The starting design is a 64-residue helical minibinder that rests mainly its first and third helices against a DUF3558 domain-containing protein from Micromonospora. All structures and binding outcomes here are computed predictions, not measurements.

Target sequence: MLDFRPLSEVFGAVGRQQHQARAVGGTSNLTCASTLGQLPHGVVVTVQATVGPPDSGRVMYEGLRRVYDETESLTDIAELGAGAYQYDDAAGRHVVVYDANLYLTLTAAPLRLNAAPRNDLAEPMSHVAAAALTALRA

Starting binder: MTREEIIFKYAGNKSEVLEMKEEDFKKYIKEGMSASEAMRLWRKKTYNEQIEYYEKFVKELEEL

Structure prediction before any mutation:
Amino acid sequence: MLDFRPLSEVFGAVGRQQHQARAVGGTSNLTCASTLGQLPHGVVVTVQATVGPPDSGRVMYEGLRRVYDETESLTDIAELGAGAYQYDDAAGRHVVVYDANLYLTLTAAPLRLNAAPRNDLAEPMSHVAAAALTALRA
Amino acid sequence: MTREEIIFKYAGNKSEVLEMKEEDFKKYIKEGMSASEAMRLWRKKTYNEQIEYYEKFVKELEEL
């Protein structure tokens, strides 16, 4: 169970949550999602975590960061995992973090097209990501 | 389908649409790519598909 409460002050009440897990080979993939706020003005927040062999989080993080750096404006997030950054695109606000064998993405996707960008998401998104790291390391 | 069902379909299937399948990964490794290079290529290849998948999802919500 992940804690989405830091975002509820921004988007409104935490709605229903859904969790899925899938293991293939030495890799586990976890997806947890929740709605926040009332339609059509809310978001769906998704945490996707990949747990793999030693050092796999760093490999995924470094490889994929280079891809996003070509097309998006990335902002580093201090003191979150071994490395983290955030960016915005047409699908919303994203946080990416890795720590050892864990690669984690957090997305807040608006429930309507062309929703205005928000500038109050950095702290609450970082808090949700940090809570997710703690839950997945336990 | 309810709005919640559409939303959770999007959230749950997002990784399946955007993740590189095991078969594609093996192909890239056979071609001499490192795992990092294969993931990078796949992500570049599917960048527009991610945005289109999100847009399709929102349009489904709007049709309710």

Helix 1 lies on the target's strands, with binder I7 against target T35, V44 and L111, and binder F8 against target R16, Q17, Q18 and A33. In the loop that follows, binder E19 forms a salt bridge with target R22. Helix 3 runs along a target helix, from V59 to E70, then brings binder Y54, F57, V58 and L61 to the region around target P110 and L111. Each variant is built on the best design so far, the parent sequence.

The S15F and R40D variant's predicted binding roughly parallels that of the parent sequence. F15 packs against target T46 and Q48, where serine only grazed the surface. D40 removes a positive charge near target R66 but gives up arginine's packing on target V67. Gains and losses may cancel, and neither mutation is kept.

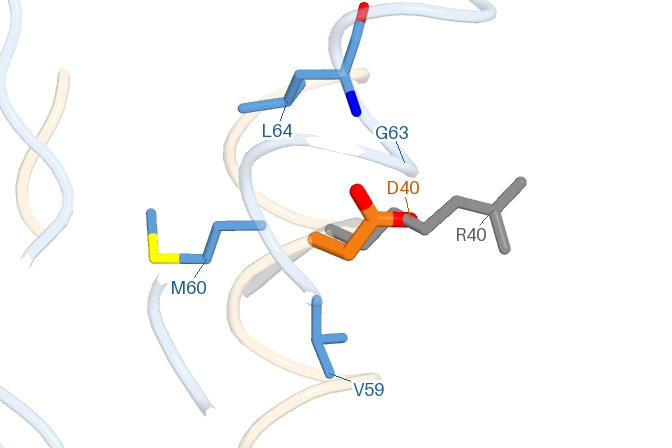
R40D near target V59, M60, G63 and L64, with the old binder laid onto the new pose, the old side chain gray, the new one orange and target residues blue. Dashes in these pictures mark polar contacts in a single prediction; a bond that most other predictions lack is treated as absent in the text.

With R3Y, predicted affinity stays about level with the parent sequence. Tyrosine leans on target L39 just as arginine does, suggesting that either a ring or a long aliphatic stem can cover this leucine. R3 stays.

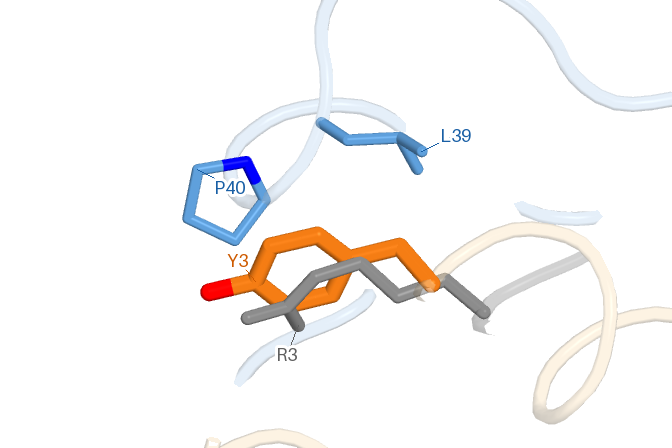
R3Y beside target L39 and P40.

For M39Y, modelled binding is far stronger than that of the parent sequence. Methionine packs only against target M60, whereas tyrosine also reaches V59 and L64. A broad, rigid ring probably covers this hydrophobic face of the target helix better than a thin, flexible chain. Binder S36 also gains a hydrogen bond to the backbone of target G63. This becomes the parent sequence.

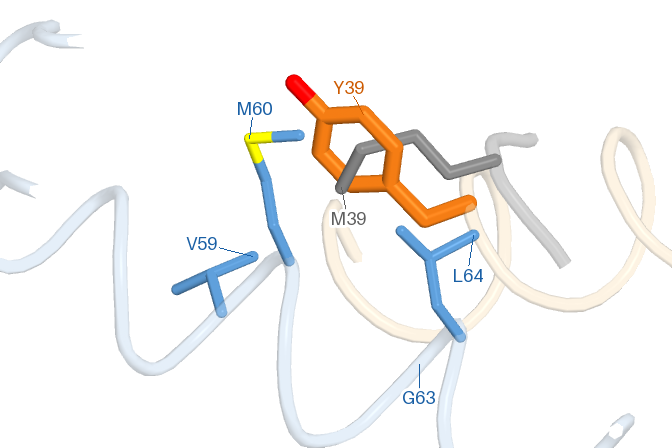
M39Y with target V59, M60, G63 and L64.

L61V is predicted to be a large regression from the parent sequence. Leucine packs against target L111, but the variant cannot be placed with confidence, so its contacts are unknown. Valine is shorter and less comfortable in a helix, and either could matter. L61 stays.

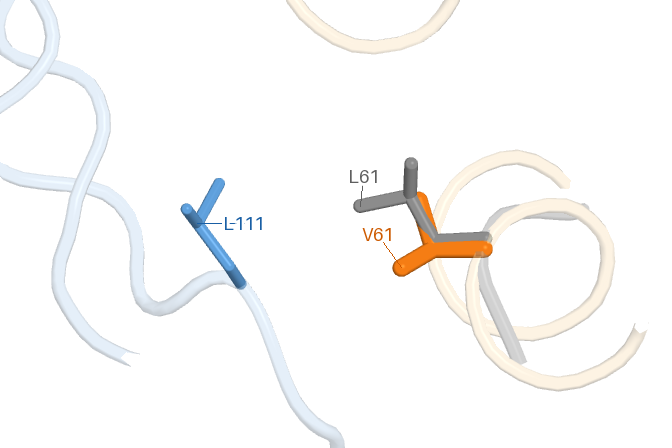
L61V near target L111, with the variant laid onto the earlier design's pose.

Carrying A11V and E22Q, the binder is expected to underperform the parent sequence. V11 presses on target A33, which alanine only brushed, while Q22 loses glutamate's faint touch on target V24. Binder Y10 also loses its packing on target V44. A branched side chain at 11 may crowd the sheet, but the two effects cannot be separated, and both mutations are dropped.

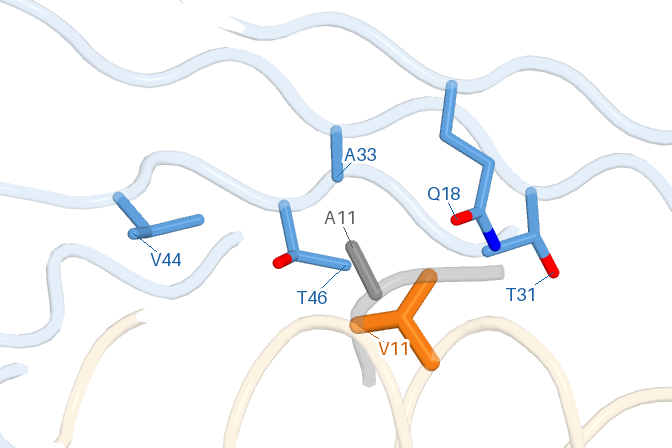
A11V among target Q18, T31, A33, V44 and T46.

The E4R and Y47M variant's predicted binding falls far below that of the parent sequence. Beforehand, binder E4 packs on target L39, and binder Y47 packs on target Y68 and T71 and hydrogen bonds to E72. The variant has no reliable pose, so the charge reversal, the lost ring or both could be responsible. The pair is discarded.

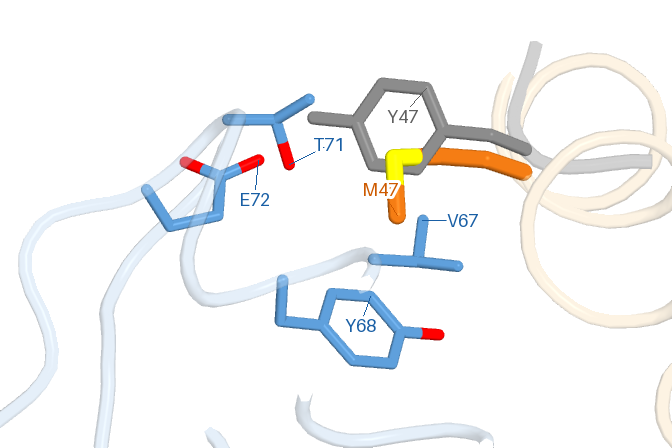
Y47M near target V67, Y68, T71 and E72, with the variant laid onto the earlier design's pose.

With G12F and N48K, predicted affinity improves over the parent sequence. Glycine hardly reaches target Q20, but phenylalanine lies across Q18, H19, Q20 and T31. Polar side chains on a strand can still offer a ring plenty of packing surface. Position 48 makes no lasting contact before or after, so F12 is the likelier contributor, though it is not tested alone. Both mutations carry forward.

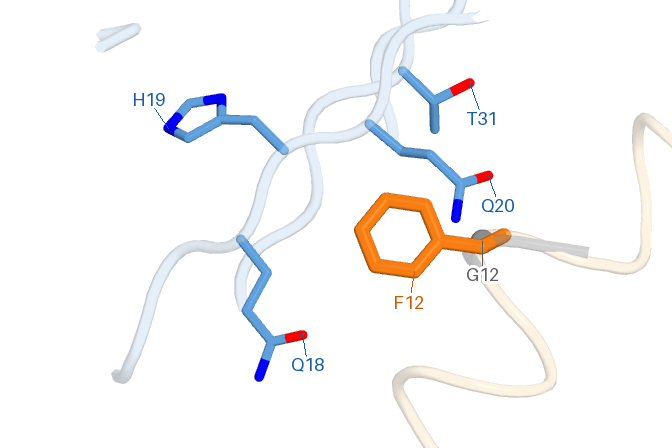
G12F against target Q18, H19, Q20 and T31.

For L18I, modelled binding is far weaker than that of the parent sequence. Neither side chain holds a contact with the target, yet helix 3 shifts. Binder S36 loses its hydrogen bond to target G63 and binder Y39 leaves target V59, while binder R40 and R43 gain salt bridges to target E70 and E72. Isoleucine's branching may disturb the binder's own packing, but the contacts do not settle it. L18 stays.

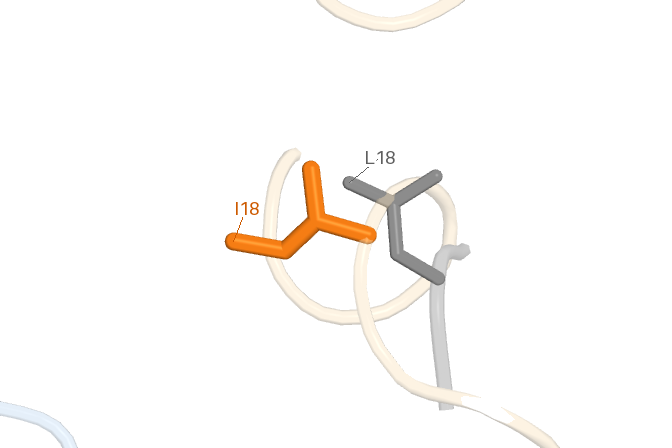
L18I, with no target residue close enough to draw.

E37D comes out as a large predicted step down from the parent sequence. Glutamate only skims target R66, and the shorter aspartate makes no consistent contact. Helix 3 shifts as it does with L18I. So faint a contact hardly explains the drop, and aspartate's poorer helix propensity may contribute. E37 stays.

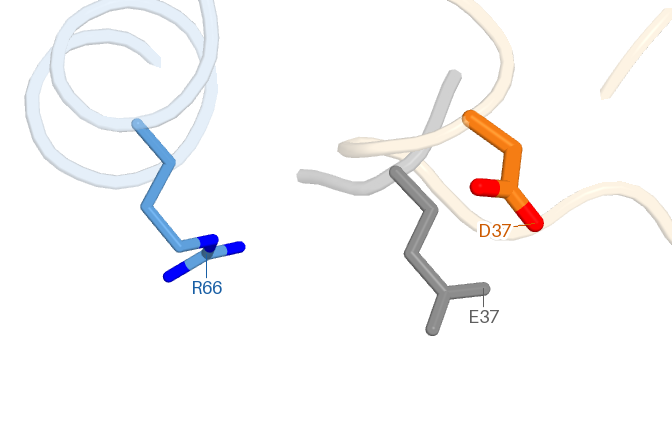
E37D near target R66.

Carrying R43S, the binder is expected to bind less well than the parent sequence. Arginine packs along target L64, V67 and Y68 and hydrogen bonds to Y68. Serine keeps the first two but loses Y68 altogether, which suggests that this position needs reach as well as a polar tip. R43 stays.

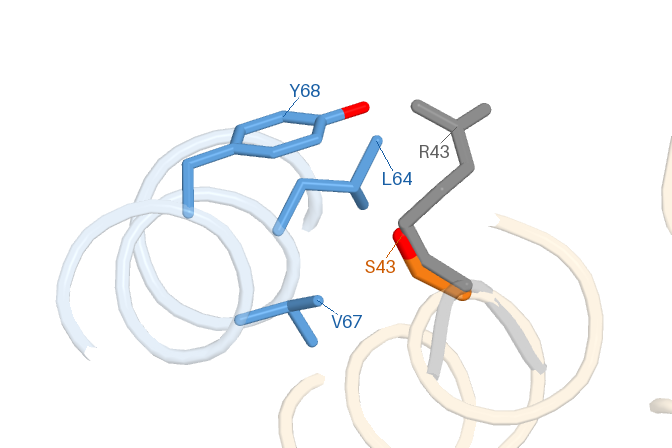
R43S with target L64, V67 and Y68.

The S15A and F57L variant underperforms the parent sequence in predicted binding. Serine packs on target Q48, while alanine packs on T31 and hydrogen bonds to Q48 through its backbone. At 57, phenylalanine covers target V44 and L111, but leucine only just reaches L111. That lost hydrophobic coverage is a plausible cause, although S15A may share in it. Neither is kept.

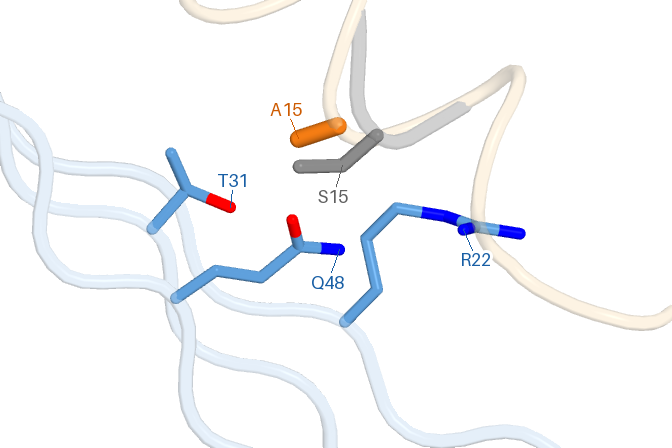
S15A near target R22, T31 and Q48.

With E37Q and Y47S, predicted affinity is diminished relative to the parent sequence. Q37 loses the light touch on target R66. Y47 packs on target Y68, E72 and D89 and hydrogen bonds to both acids, and serine replaces none of this, probably because it is too short. The helix 3 shift seen with E37D also returns, so either mutation could matter. Both are dropped.

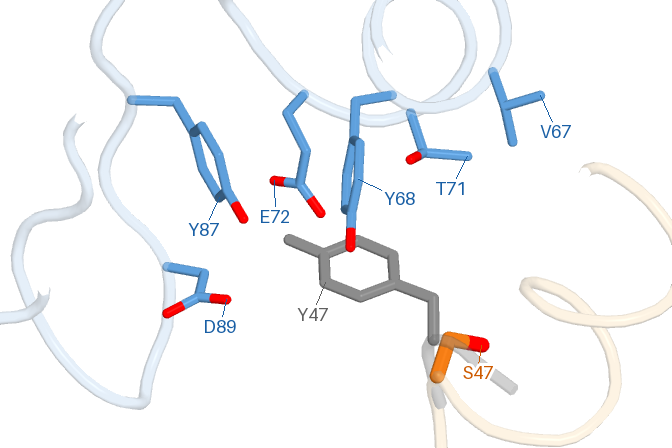
Y47S near target V67, Y68, T71, E72, Y87 and D89.

For E19K, modelled binding is much weaker than that of the parent sequence. Glutamate forms a salt bridge with target R22 and a hydrogen bond to N29, whereas lysine merely grazes N29. Replacing an acid with a positive charge near an arginine likely trades attraction for repulsion. E19 stays.

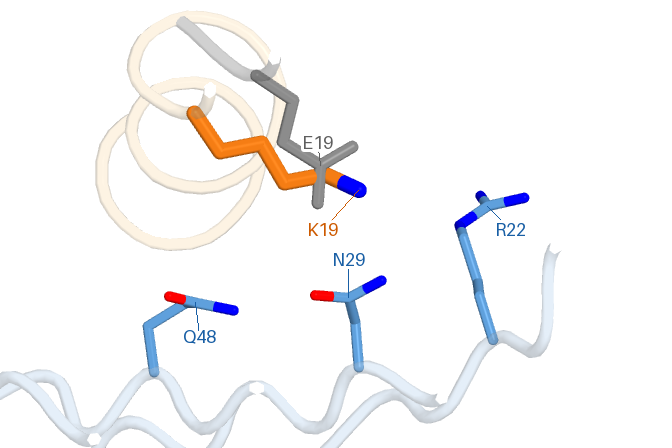
E19K with target R22, N29 and Q48.

Y39F with Y47M is a predicted improvement on the parent sequence. F39 keeps target V59, M60 and L64 and adds G63, perhaps sitting closer without the hydroxyl. M47 gives up tyrosine's hydrogen bonds and packs on target T71. Elsewhere, binder M20 reaches target M60 and binder E19 hydrogen bonds to target T105, suggesting a small reseating. Both mutations carry forward.

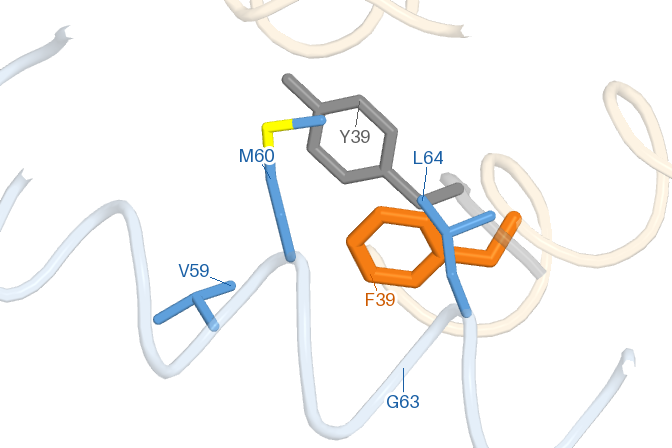
Y39F against target V59, M60, G63 and L64.

Carrying F39Y, the binder is expected to fall far short of the parent sequence. The ring loses target V59, and the new contacts of binder M20 and E19 disappear. With M47 unchanged, this isolates the hydroxyl, which seems to fit the hydrophobic patch poorly even though tyrosine beats methionine there. It also suggests that the preceding gain depends on F39 and that Y47M is no benefit alone. F39 stays.

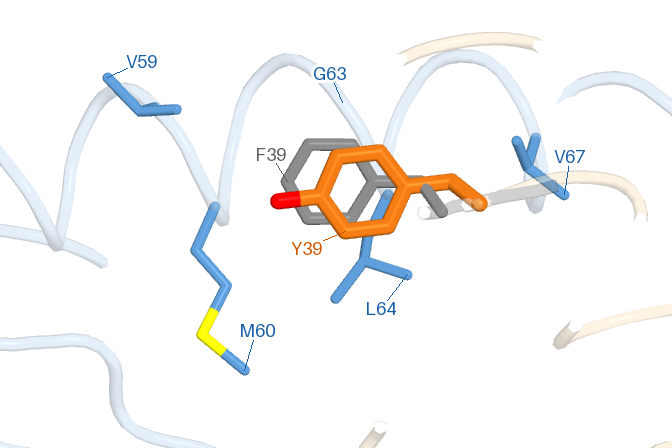
F39Y with target V59, M60, G63, L64 and V67.

The S15A and K44R variant's predicted binding is weaker than that of the parent sequence. Alanine touches target T31 and Q48 just as serine does, and neither residue at 44 engages the target consistently. Binder E22 loses its packing on target G52, but the contacts give no clear explanation. Both mutations are dropped.

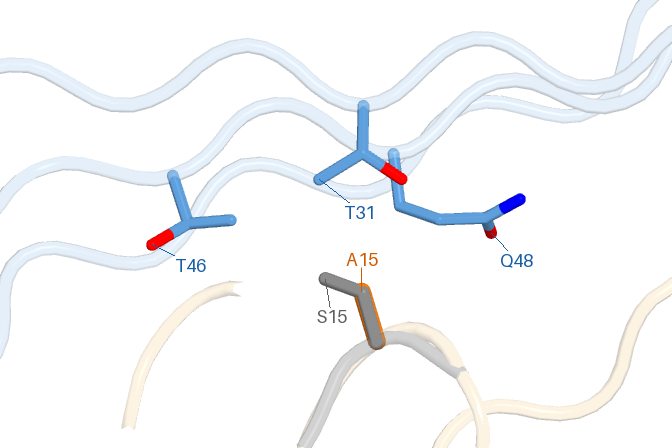
S15A near target T31, T46 and Q48.

The best design overall is the Y39F and Y47M variant, which differs from the start by G12F, M39F, Y47M and N48K. It has a confidently modelled interface and is predicted to bind far better than the starting design.

Final binder: MTREEIIFKYAFNKSEVLEMKEEDFKKYIKEGMSASEAFRLWRKKTMKEQIEYYEKFVKELEEL

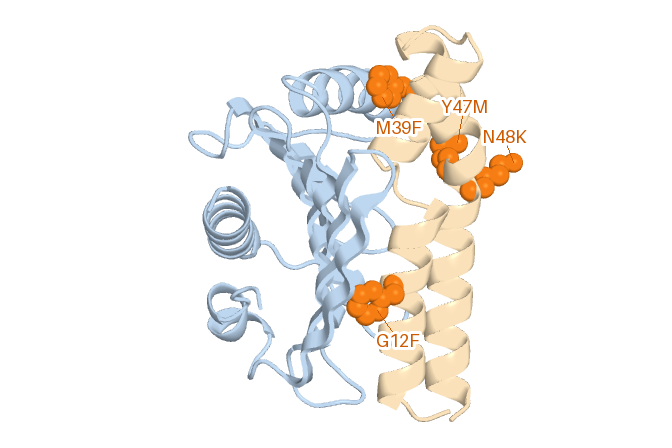
The whole final complex, with the target pale blue, the binder pale orange and side chains that differ from the start as orange spheres.

The predictions favor an aromatic ring at binder position 39, preferably phenylalanine, over target V59, M60, G63 and L64. A second ring at 12, lying across target Q18 to Q20, probably helps. They also favor an acid at 19 near target R22 and a long, polar-tipped side chain at 43 along target V67 and Y68. Around target V44 and L111, they support keeping large hydrophobes, L61 and probably F57. Binder I7, F8, Y54 and V58 also carry the modelled interface, though none is mutated here.

Position 3 accepts arginine or tyrosine, while methionine at 47 is supported only alongside F39. The changes to avoid on these predictions are a positive charge at 19 and shorter side chains at 43 or 61. Even conservative swaps at residues with little or no target contact deserve caution, since L18I and E37D both sharply weaken predicted binding.